Scientist: The target is [ribosomal protein bS18]-alanine N-acetyltransferase from Lachnospira: MNNIDIDILKEEDLDEVSRIEEETFSTPWSRDSFKDTIDNDNTLYLVAYKDGEVAGYAGLWQSLDEGEITNVAIDSRFRRLGIAYKLMNILEEKGHERGINAFFLEVRESNDKAIKLYEKLGFKHLGKRKNFYEKPREDALIMSKIINNDNN

The starting nanobody, numbered sequentially along the chain, is: QVQLQESGGGLVMTGGSLRLSCAVSGRTLSNGIMAWFRQAPGKEREFVSGMNLPNGETYSADSVKDRFTISRDKTKNTVYLQMNSLKPEDTAVYYCAAREGPLMFRIGLEESYNYWGQGTQVTVSS

Here is the predicted structure of the unmutated complex.
């Protein structure tokens, strides 16, 4: 359909993921930090490919039944194609399959676009942390999505 | 296994400064959080300042923001807490803590930390 494939982060993706991370965030993760998520049972990191090119990624760190979404980024060349929405849906689906029932994230209060995306995905405002970000200094909006399971 | 050892505590006058150190030994934490907590006599242990190791971002409690700075020297495997403009209410035992995973939502929750030092006393006198 849109030739968007999504798969687990692999070592061959690290250079492109690191480039996108550095272009997207003022305090980017290192390449080694991404490498350390590969084959780590506590993590779930996905890469989106558009026509074979790395177009974006999203990942989480799992602790028991909770997952914190740590990075969501789309390469500037591939924005406005619904890739972030698709990545997040699959991340939630695969996270839930691994037993995650609550997802959490932090986002800059000024990042209206990301906030609207997360709201569309069913994330709700949980709280705010003053001066959470530094470059520039800014408050973070804390958002969560709680998945109410069946009562098995 | 990660082991943490604090140092640098002591007695200081109001308005003074101290720098606490937390030596990290054993396994390296690349995708974790290092934090400082403190406990005053008769009080619950409270979060002071923390650092997200993958990207170096820091977060500090409102009561110490702009006075306390957490930093790291990767080459010495050491995390620091620079405490400036100290007040009597900063008197406490200060603990270094660490956890695996960059779960920033829980940065202030002591239950989320797997590794703890033994603490170092800071006393601020008037």

Colleague: All structures and binding changes here are computed predictions, not measurements.

Scientist: The first trial is Asn55Gly, in the binder's CDR2. Asn55 hydrogen-bonds to the backbone of the target's Thr27 and rests against Thr27 and Trp29. How does the variant rank against the parent sequence?

Colleague: Far below it in predicted binding, with no reliable pose. Glycine has no side chain to lay against that target loop, and it may also loosen CDR2.

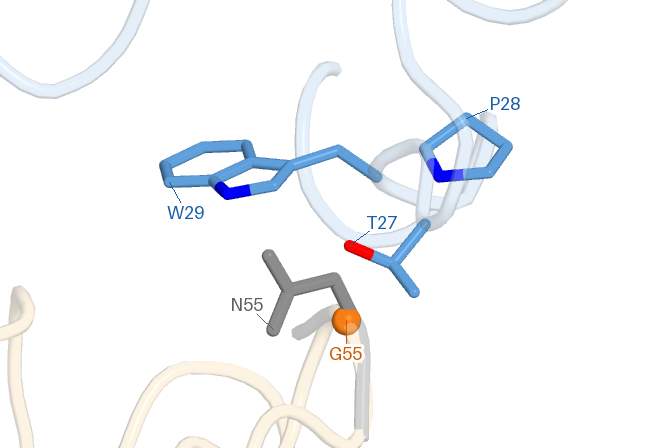
Asn55Gly laid onto the earlier design's pose near target Thr27, Pro28 and Trp29, with the old side chain gray, the new residue orange and the target's residues blue. Each close-up shows one of several predicted models, with close polar atoms joined by dashes; the description keeps to bonds found in a majority of the models.

Scientist: Next is Phe105Lys, in CDR3. Phe105 lies against the target's Phe104, Leu126 and Ile142, and its backbone hydrogen-bonds to target Glu106 and Arg129. Is that a predicted improvement?

Colleague: No, a large step backward, and the binder's placement becomes uncertain. A long, flexible, charged chain is probably a poor substitute for a ring on that hydrophobic patch.

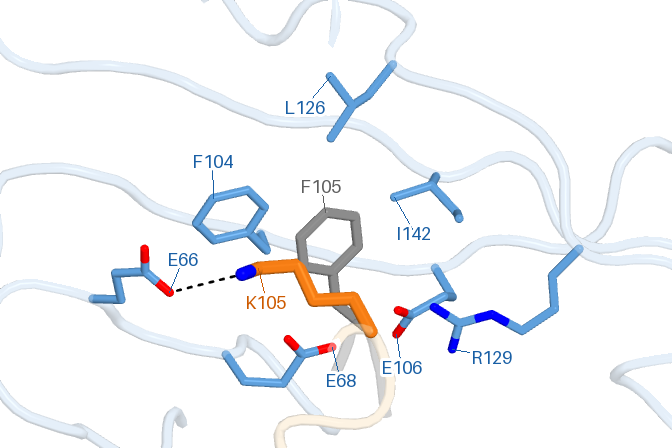
Phe105Lys among target Glu66, Glu68, Phe104, Leu126 and Ile142.

Scientist: Take Asn31Ser+Met104Tyr. In CDR1, Asn31 hydrogen-bonds to the backbone of target Ser33 and touches Ser33 and Trp61. In CDR3, Met104 meets target Phe132 and makes backbone hydrogen bonds to Glu68 and Arg129. What's the predicted effect?

Colleague: Negative. No dependable pose emerges. Serine may fall short of the bond asparagine makes, or tyrosine may crowd the CDR3 backbone, but this trial can't separate the two.

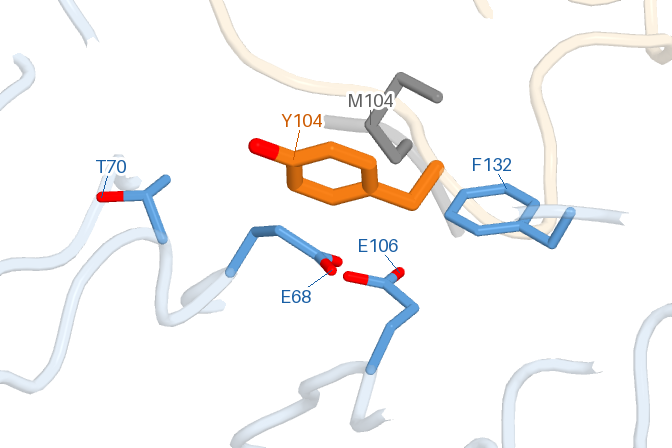
Met104Tyr beside target Glu68, Thr70, Glu106 and Phe132.

Scientist: Where does Asn55Gly+Pro102Leu+Leu103Lys+Phe105Gly rank? Besides the Asn55 and Phe105 contacts, it involves Pro102, which sits against target Trp29 and Trp61, and Leu103, against target Glu68.

Colleague: Far below the parent sequence in the predictions, with no trustworthy pose. Asn55Gly is already costly alone, so we learn little about the others, though stripping the ring from position 105 plausibly adds to the loss.

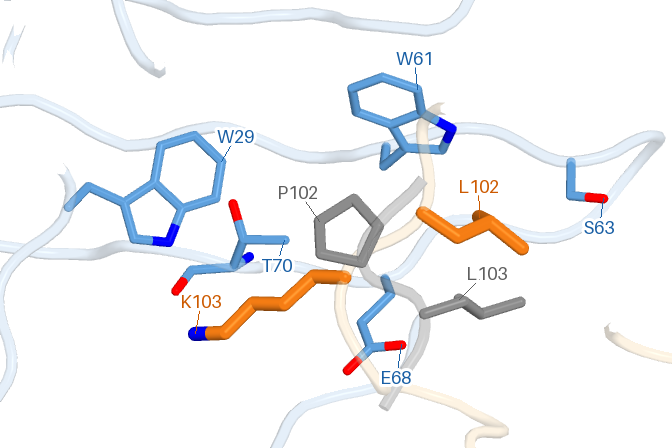
Leu103Lys and Pro102Leu laid onto the earlier design's pose, near target Trp29, Trp61, Ser63 and Glu68.

Scientist: Now Asn31Ile+Met34Tyr+Glu100Ser+Gly101Thr. Asn31 has its bond to target Ser33, Met34 has no consistent target contact, and Glu100 and Gly101 only graze target Trp61. Is it expected to improve binding?

Colleague: No, it's a step backward. Ile31 touches target Ser33, Asp36 and Trp61 but makes no hydrogen bond. Thr101 now leans on Trp61, Ser100 still grazes it, and Tyr34 stays out of contact. The missing bond could be responsible, though any of the four substitutions may contribute.

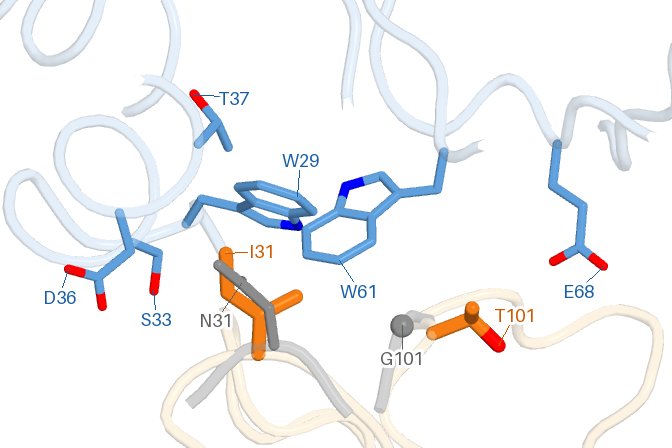
Asn31Ile and Gly101Thr near target Ser33, Asp36 and Trp61.

Scientist: What about Phe105His, replacing the ring that lies on target Phe104, Leu126 and Ile142? What's the modelled effect on binding?

Colleague: Strongly positive, and this becomes the parent sequence. His105 gives up Leu126 and Ile142 but stays on Phe104, and it hydrogen-bonds to target Glu66 and Glu68. Its backbone bonds to Glu68 as well as Glu106 and Arg129. Elsewhere, binder Leu103 gains target Trp61 and Ser63, and binder Glu57 gains target Tyr133.

The site has a hydrophobic side and an acidic side, and histidine probably suits both: it is flat like phenylalanine, with ring nitrogens that can donate hydrogen bonds. Lysine offers a donor but no ring.

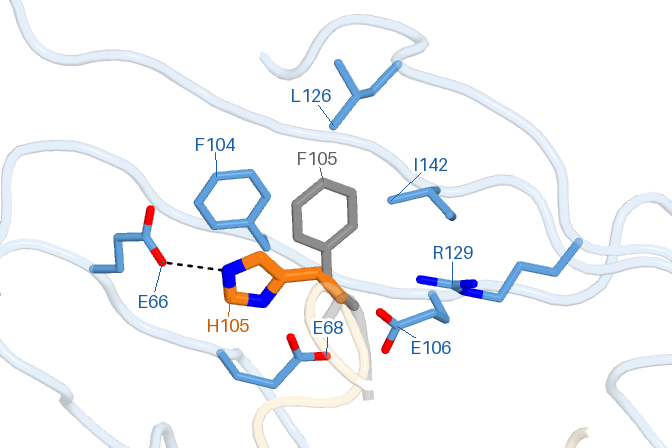
Phe105His among target Glu66, Glu68, Phe104, Glu106 and Arg129.

Scientist: With His105 in place, try Ser30Asn+Asn55Trp. Ser30, in CDR1, hydrogen-bonds to target Asp36, and Asn55 rests on target Thr27 and Trp29. How does it rank?

Colleague: Far below the parent sequence in predicted binding, and it can't be placed with confidence. Tryptophan may be too bulky for that loop. Given the glycine result, position 55 may need a modest side chain, although Ser30Asn clouds the comparison.

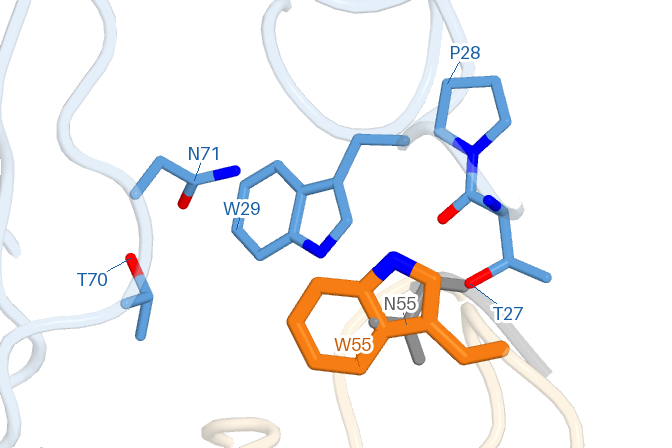
Asn55Trp beside target Thr27, Pro28 and Trp29.

Scientist: Then Ser30Pro+Tyr59Leu+Gly101Lys+Leu103Phe. Ser30 bonds to target Asp36, and CDR2's Tyr59 lies against target Arg129 and Phe132. Gly101 brushes target Trp61, while Leu103 touches Trp61, Ser63 and Glu68. Do the predictions show an improvement?

Colleague: No, a large setback, without a credible pose. Proline could distort CDR1, and lysine and phenylalanine could overfill the space by Trp61. No single cause stands out.

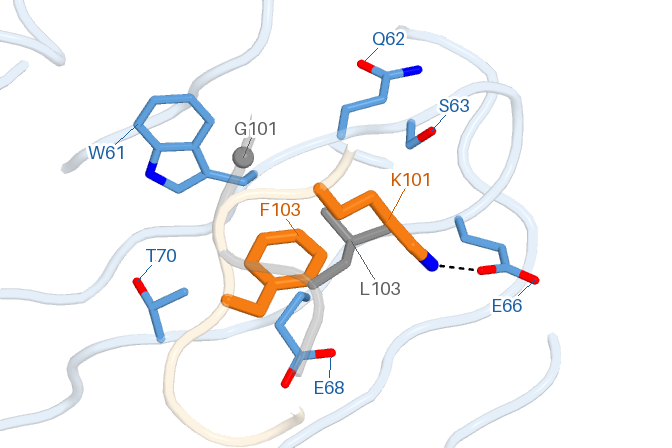
Leu103Phe and Gly101Lys near target Trp61, Ser63 and Glu68.

Scientist: Consider Asn31Tyr alone, where asparagine bonds to the target's Ser33 backbone and touches Ser33 and Trp61. What's the predicted effect?

Colleague: Strongly negative. Tyr31 reaches target Trp29, Thr37, Thr43 and Trp61, but the Ser33 bond disappears, and binder Leu103 comes off Trp61. A small, well-placed polar group seems to matter more here than extra surface, which also fits the serine and isoleucine variants.

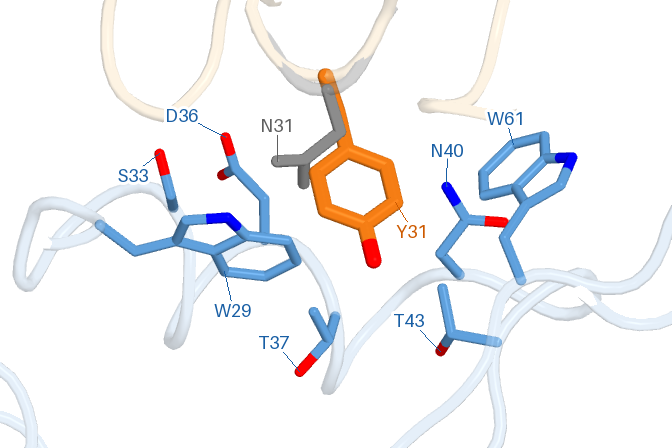
Asn31Tyr among target Trp29, Ser33, Thr37, Thr43 and Trp61.

Scientist: How does Asn31Ala+Tyr59Lys+Gly101Leu+Pro102His rank? On the target, Asn31 holds Ser33, Tyr59 meets Arg129 and Phe132, Gly101 skims Trp61, and Pro102 touches both Trp29 and Trp61.

Colleague: Predicted binding falls far below the parent sequence, and the pose is unresolved. Alanine can't make asparagine's side-chain bond, lysine would put a positive charge near Arg129, and histidine removes proline's rigidity. Any of these could matter.

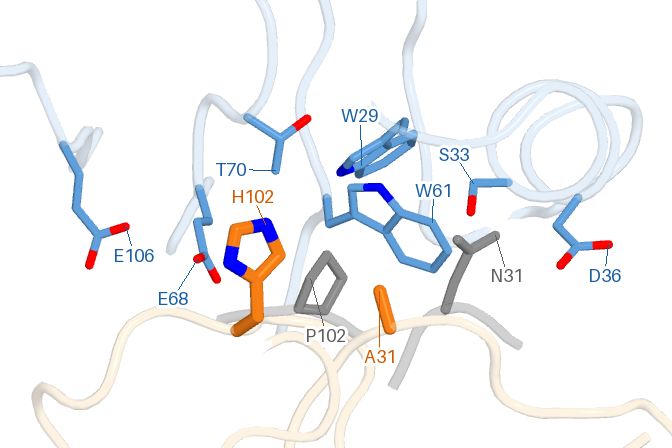
Pro102His and Asn31Ala near target Trp29, Ser33 and Trp61.

Scientist: Next, Tyr59Asn+Arg106His. Tyr59 covers target Arg129 and Phe132, and the binder's Arg106, in CDR3, forms a salt bridge with target Glu66. Is that a predicted improvement?

Colleague: No, a big step backward. Asn59 only brushes Arg129, Lys130 and Phe132, and His106 hardly reaches Glu66 and Glu68. Binder Leu103 also loses Trp61 and Ser63, and Met104 loses its backbone bond to Arg129. Histidine is shorter than arginine and mostly uncharged, so the lost salt bridge is a likely cause, alongside the lost packing at 59.

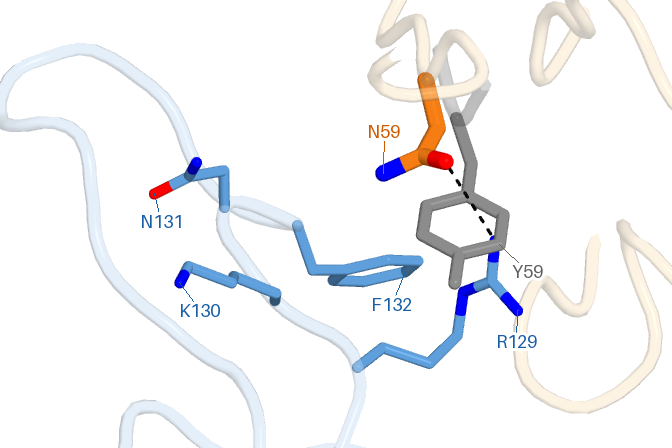
Tyr59Asn beside target Arg129, Lys130 and Phe132.

Scientist: And Pro102Leu by itself, where proline sits against target Trp29 and Trp61? The computed effect?

Colleague: Negative. Leu102 keeps both tryptophans and adds target Thr70, but neighbouring Leu103 loses Trp61. Proline may hold CDR3 in a shape that lets both residues fit, which a larger hydrophobic side chain doesn't ensure.

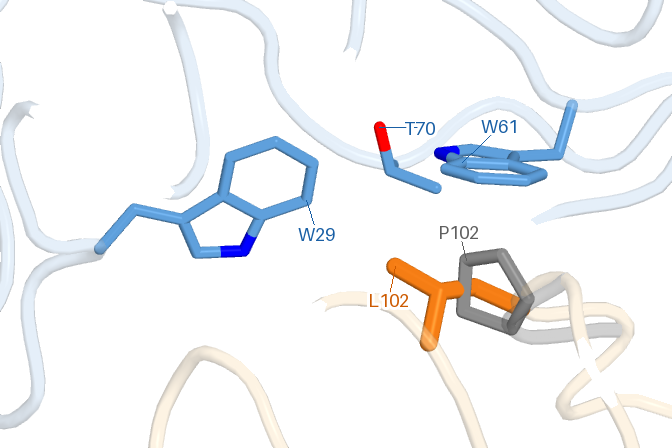
Pro102Leu beside target Trp29, Trp61 and Thr70.

Scientist: Now His105Ile. The histidine hydrogen-bonds to target Glu66 and Glu68 and rests on target Phe104. Where does the variant rank?

Colleague: Far below the parent sequence in predicted binding. Ile105 touches Phe104 and Ile142 and keeps backbone bonds to Glu68 and Arg129, but both side-chain bonds go, as does the backbone bond to Glu106. Binder Leu103 loses Trp61 and Ser63, and Glu57 loses Tyr133. New bonds from binder Asn55 to Thr27 and Met104 to Glu68 evidently don't compensate. Hydrophobic contact alone seems to leave the site's acidic side unsatisfied.

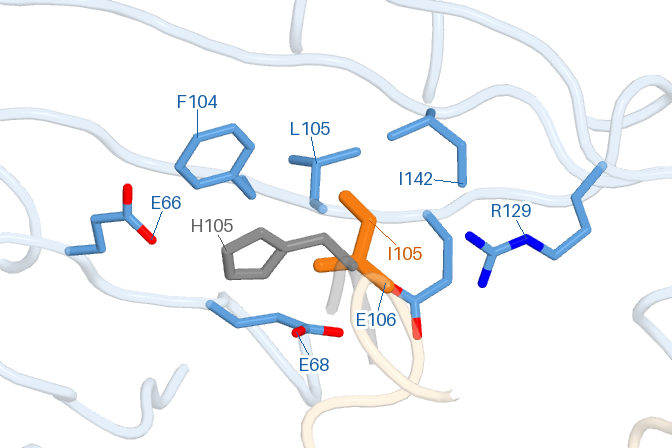
His105Ile among target Glu66, Glu68, Phe104 and Ile142.

Scientist: Take Pro54Ser+Glu57Asp+Tyr59Val+Glu100Leu. In CDR2, Pro54 lies on target Trp29, Glu57 hydrogen-bonds to Thr27 and touches Tyr133, and Tyr59 meets Arg129 and Phe132. Glu100 grazes target Trp61. Is it expected to bind better?

Colleague: No, much worse, with no convincing pose. Serine may weaken the packing on Trp29, and aspartate may be too short for Thr27, but the loss can't be assigned to one substitution.

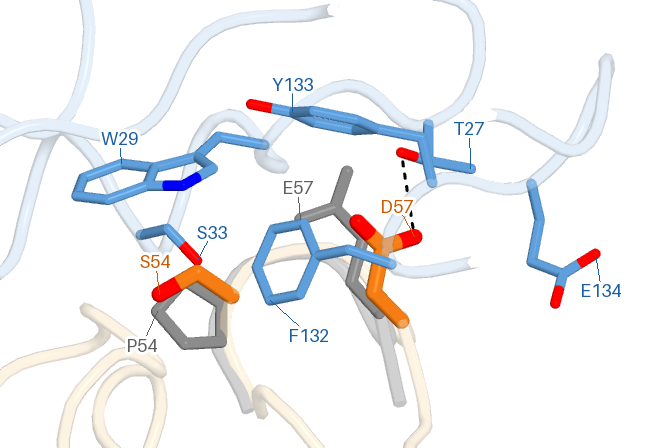
Glu57Asp and Pro54Ser near target Thr27, Trp29 and Tyr133.

Scientist: What's the predicted effect of Ser30Met+Ile107Leu? Ser30 has its hydrogen bond to target Asp36, and Ile107, in CDR3, only skims target Arg129.

Colleague: Positive, and both substitutions join the parent sequence. Met30 lies along target Asp32 and Asp36, while Leu107 still skims Arg129. Binder Asn31 now bonds to Asp36 and touches Trp29, and Met104 gains a backbone bond to Glu68. Binder Glu57 loses Tyr133, and Tyr59 loses Arg129. Methionine may cover more of the target's helix while Asn31 takes over serine's bond, though neither substitution is tested alone.

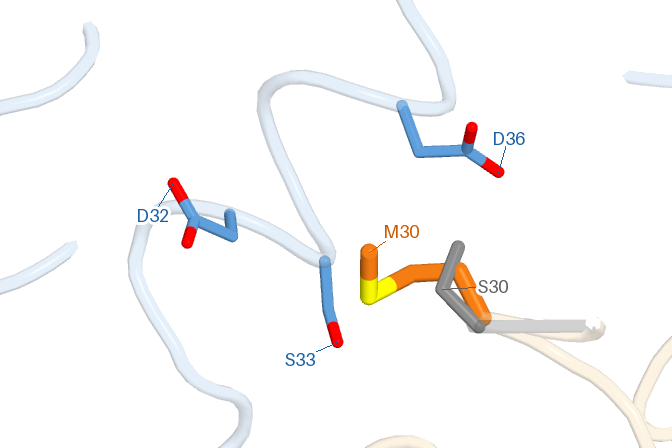
Ser30Met beside target Asp32, Ser33 and Asp36.

Scientist: From there, try Glu57Ala+Tyr59Val+Arg99Leu+Met104Val. Glu57 bonds to target Thr27, Tyr59 touches Phe132, and CDR3's Arg99 brushes Ser63. Met104 meets Phe132 and makes backbone bonds to Glu68 and Arg129. How does it rank?

Colleague: Above the parent sequence in predicted binding, so all four are kept. Ala57 touches Phe132, Val59 touches Arg129 and Phe132, and Leu99 has no lasting contact. Val104 keeps both backbone bonds and fits against target Glu106, Arg129 and Phe132.

Binder Met30 gains Ser33, Pro102 gains Thr70, and Asn55 swaps packing on Thr27 for a bond from its own backbone. Binder Asn31 leaves Trp29, and the framework's Asp66 loses a salt bridge with target Arg137.

Compact nonpolar side chains may fit more closely around Phe132. Still, Tyr59Val also appears in a variant that ranks far lower, so the credit belongs to the combination.

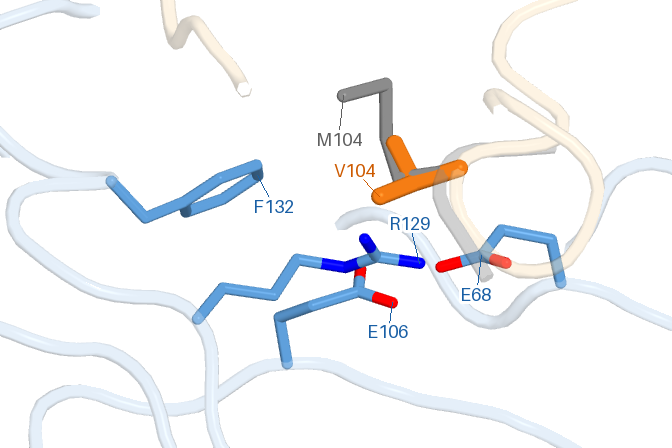
Met104Val beside target Glu68, Glu106, Arg129 and Phe132.

Scientist: Which design is best overall?

Colleague: That one, carrying Ser30Met+Glu57Ala+Tyr59Val+Arg99Leu+Met104Val+Phe105His+Ile107Leu. Its predicted binding is far better than the starting nanobody's, and its interface is modelled with confidence: QVQLQESGGGLVMTGGSLRLSCAVSGRTLMNGIMAWFRQAPGKEREFVSGMNLPNGATVSADSVKDRFTISRDKTKNTVYLQMNSLKPEDTAVYYCAALEGPLVHRLGLEESYNYWGQGTQVTVSS

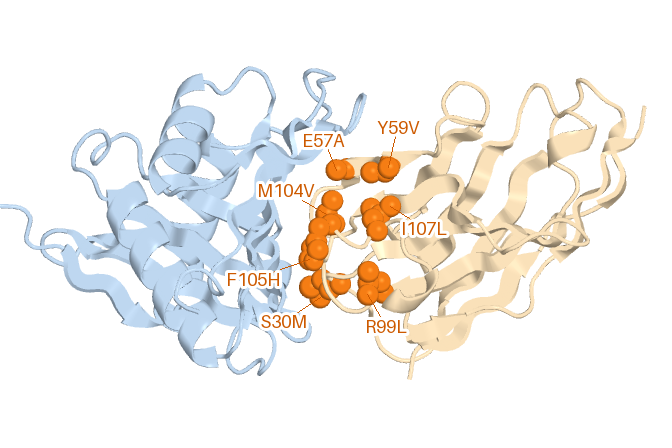
The whole final complex, with the target pale blue, the binder pale orange and the side chains that differ from the start as orange spheres.

Scientist: So what does this target want from a binder?

Colleague: The predictions favor a CDR3 anchored at the target's acidic strand residues. The clearest preference is histidine at binder position 105, a ring that rests on target Phe104 and hydrogen-bonds to Glu66 and Glu68. Beside it, Arg106 supplies a positive charge for Glu66, and the backbone at 104 bonds to Glu68 and Arg129.

The target's Trp29 and Trp61 are matched by the binder's Pro54, Pro102 and Leu103. Its helix favors asparagine at binder position 31, bonding to Ser33 and Asp36, and accepts methionine at 30. Asn55 suits the Thr27 loop. Small nonpolar residues at 57, 59 and 104 suit Phe132, though that evidence comes only from their combination.

The predictions argue against lysine or isoleucine at 105, tyrosine at 31, glycine at 55 and leucine at 102. Less certainly, they argue against giving up the Arg106 salt bridge or putting a polar residue at 59. Added bulk tends to fare poorly when it costs a well-placed hydrogen bond or disturbs a neighbour's fit.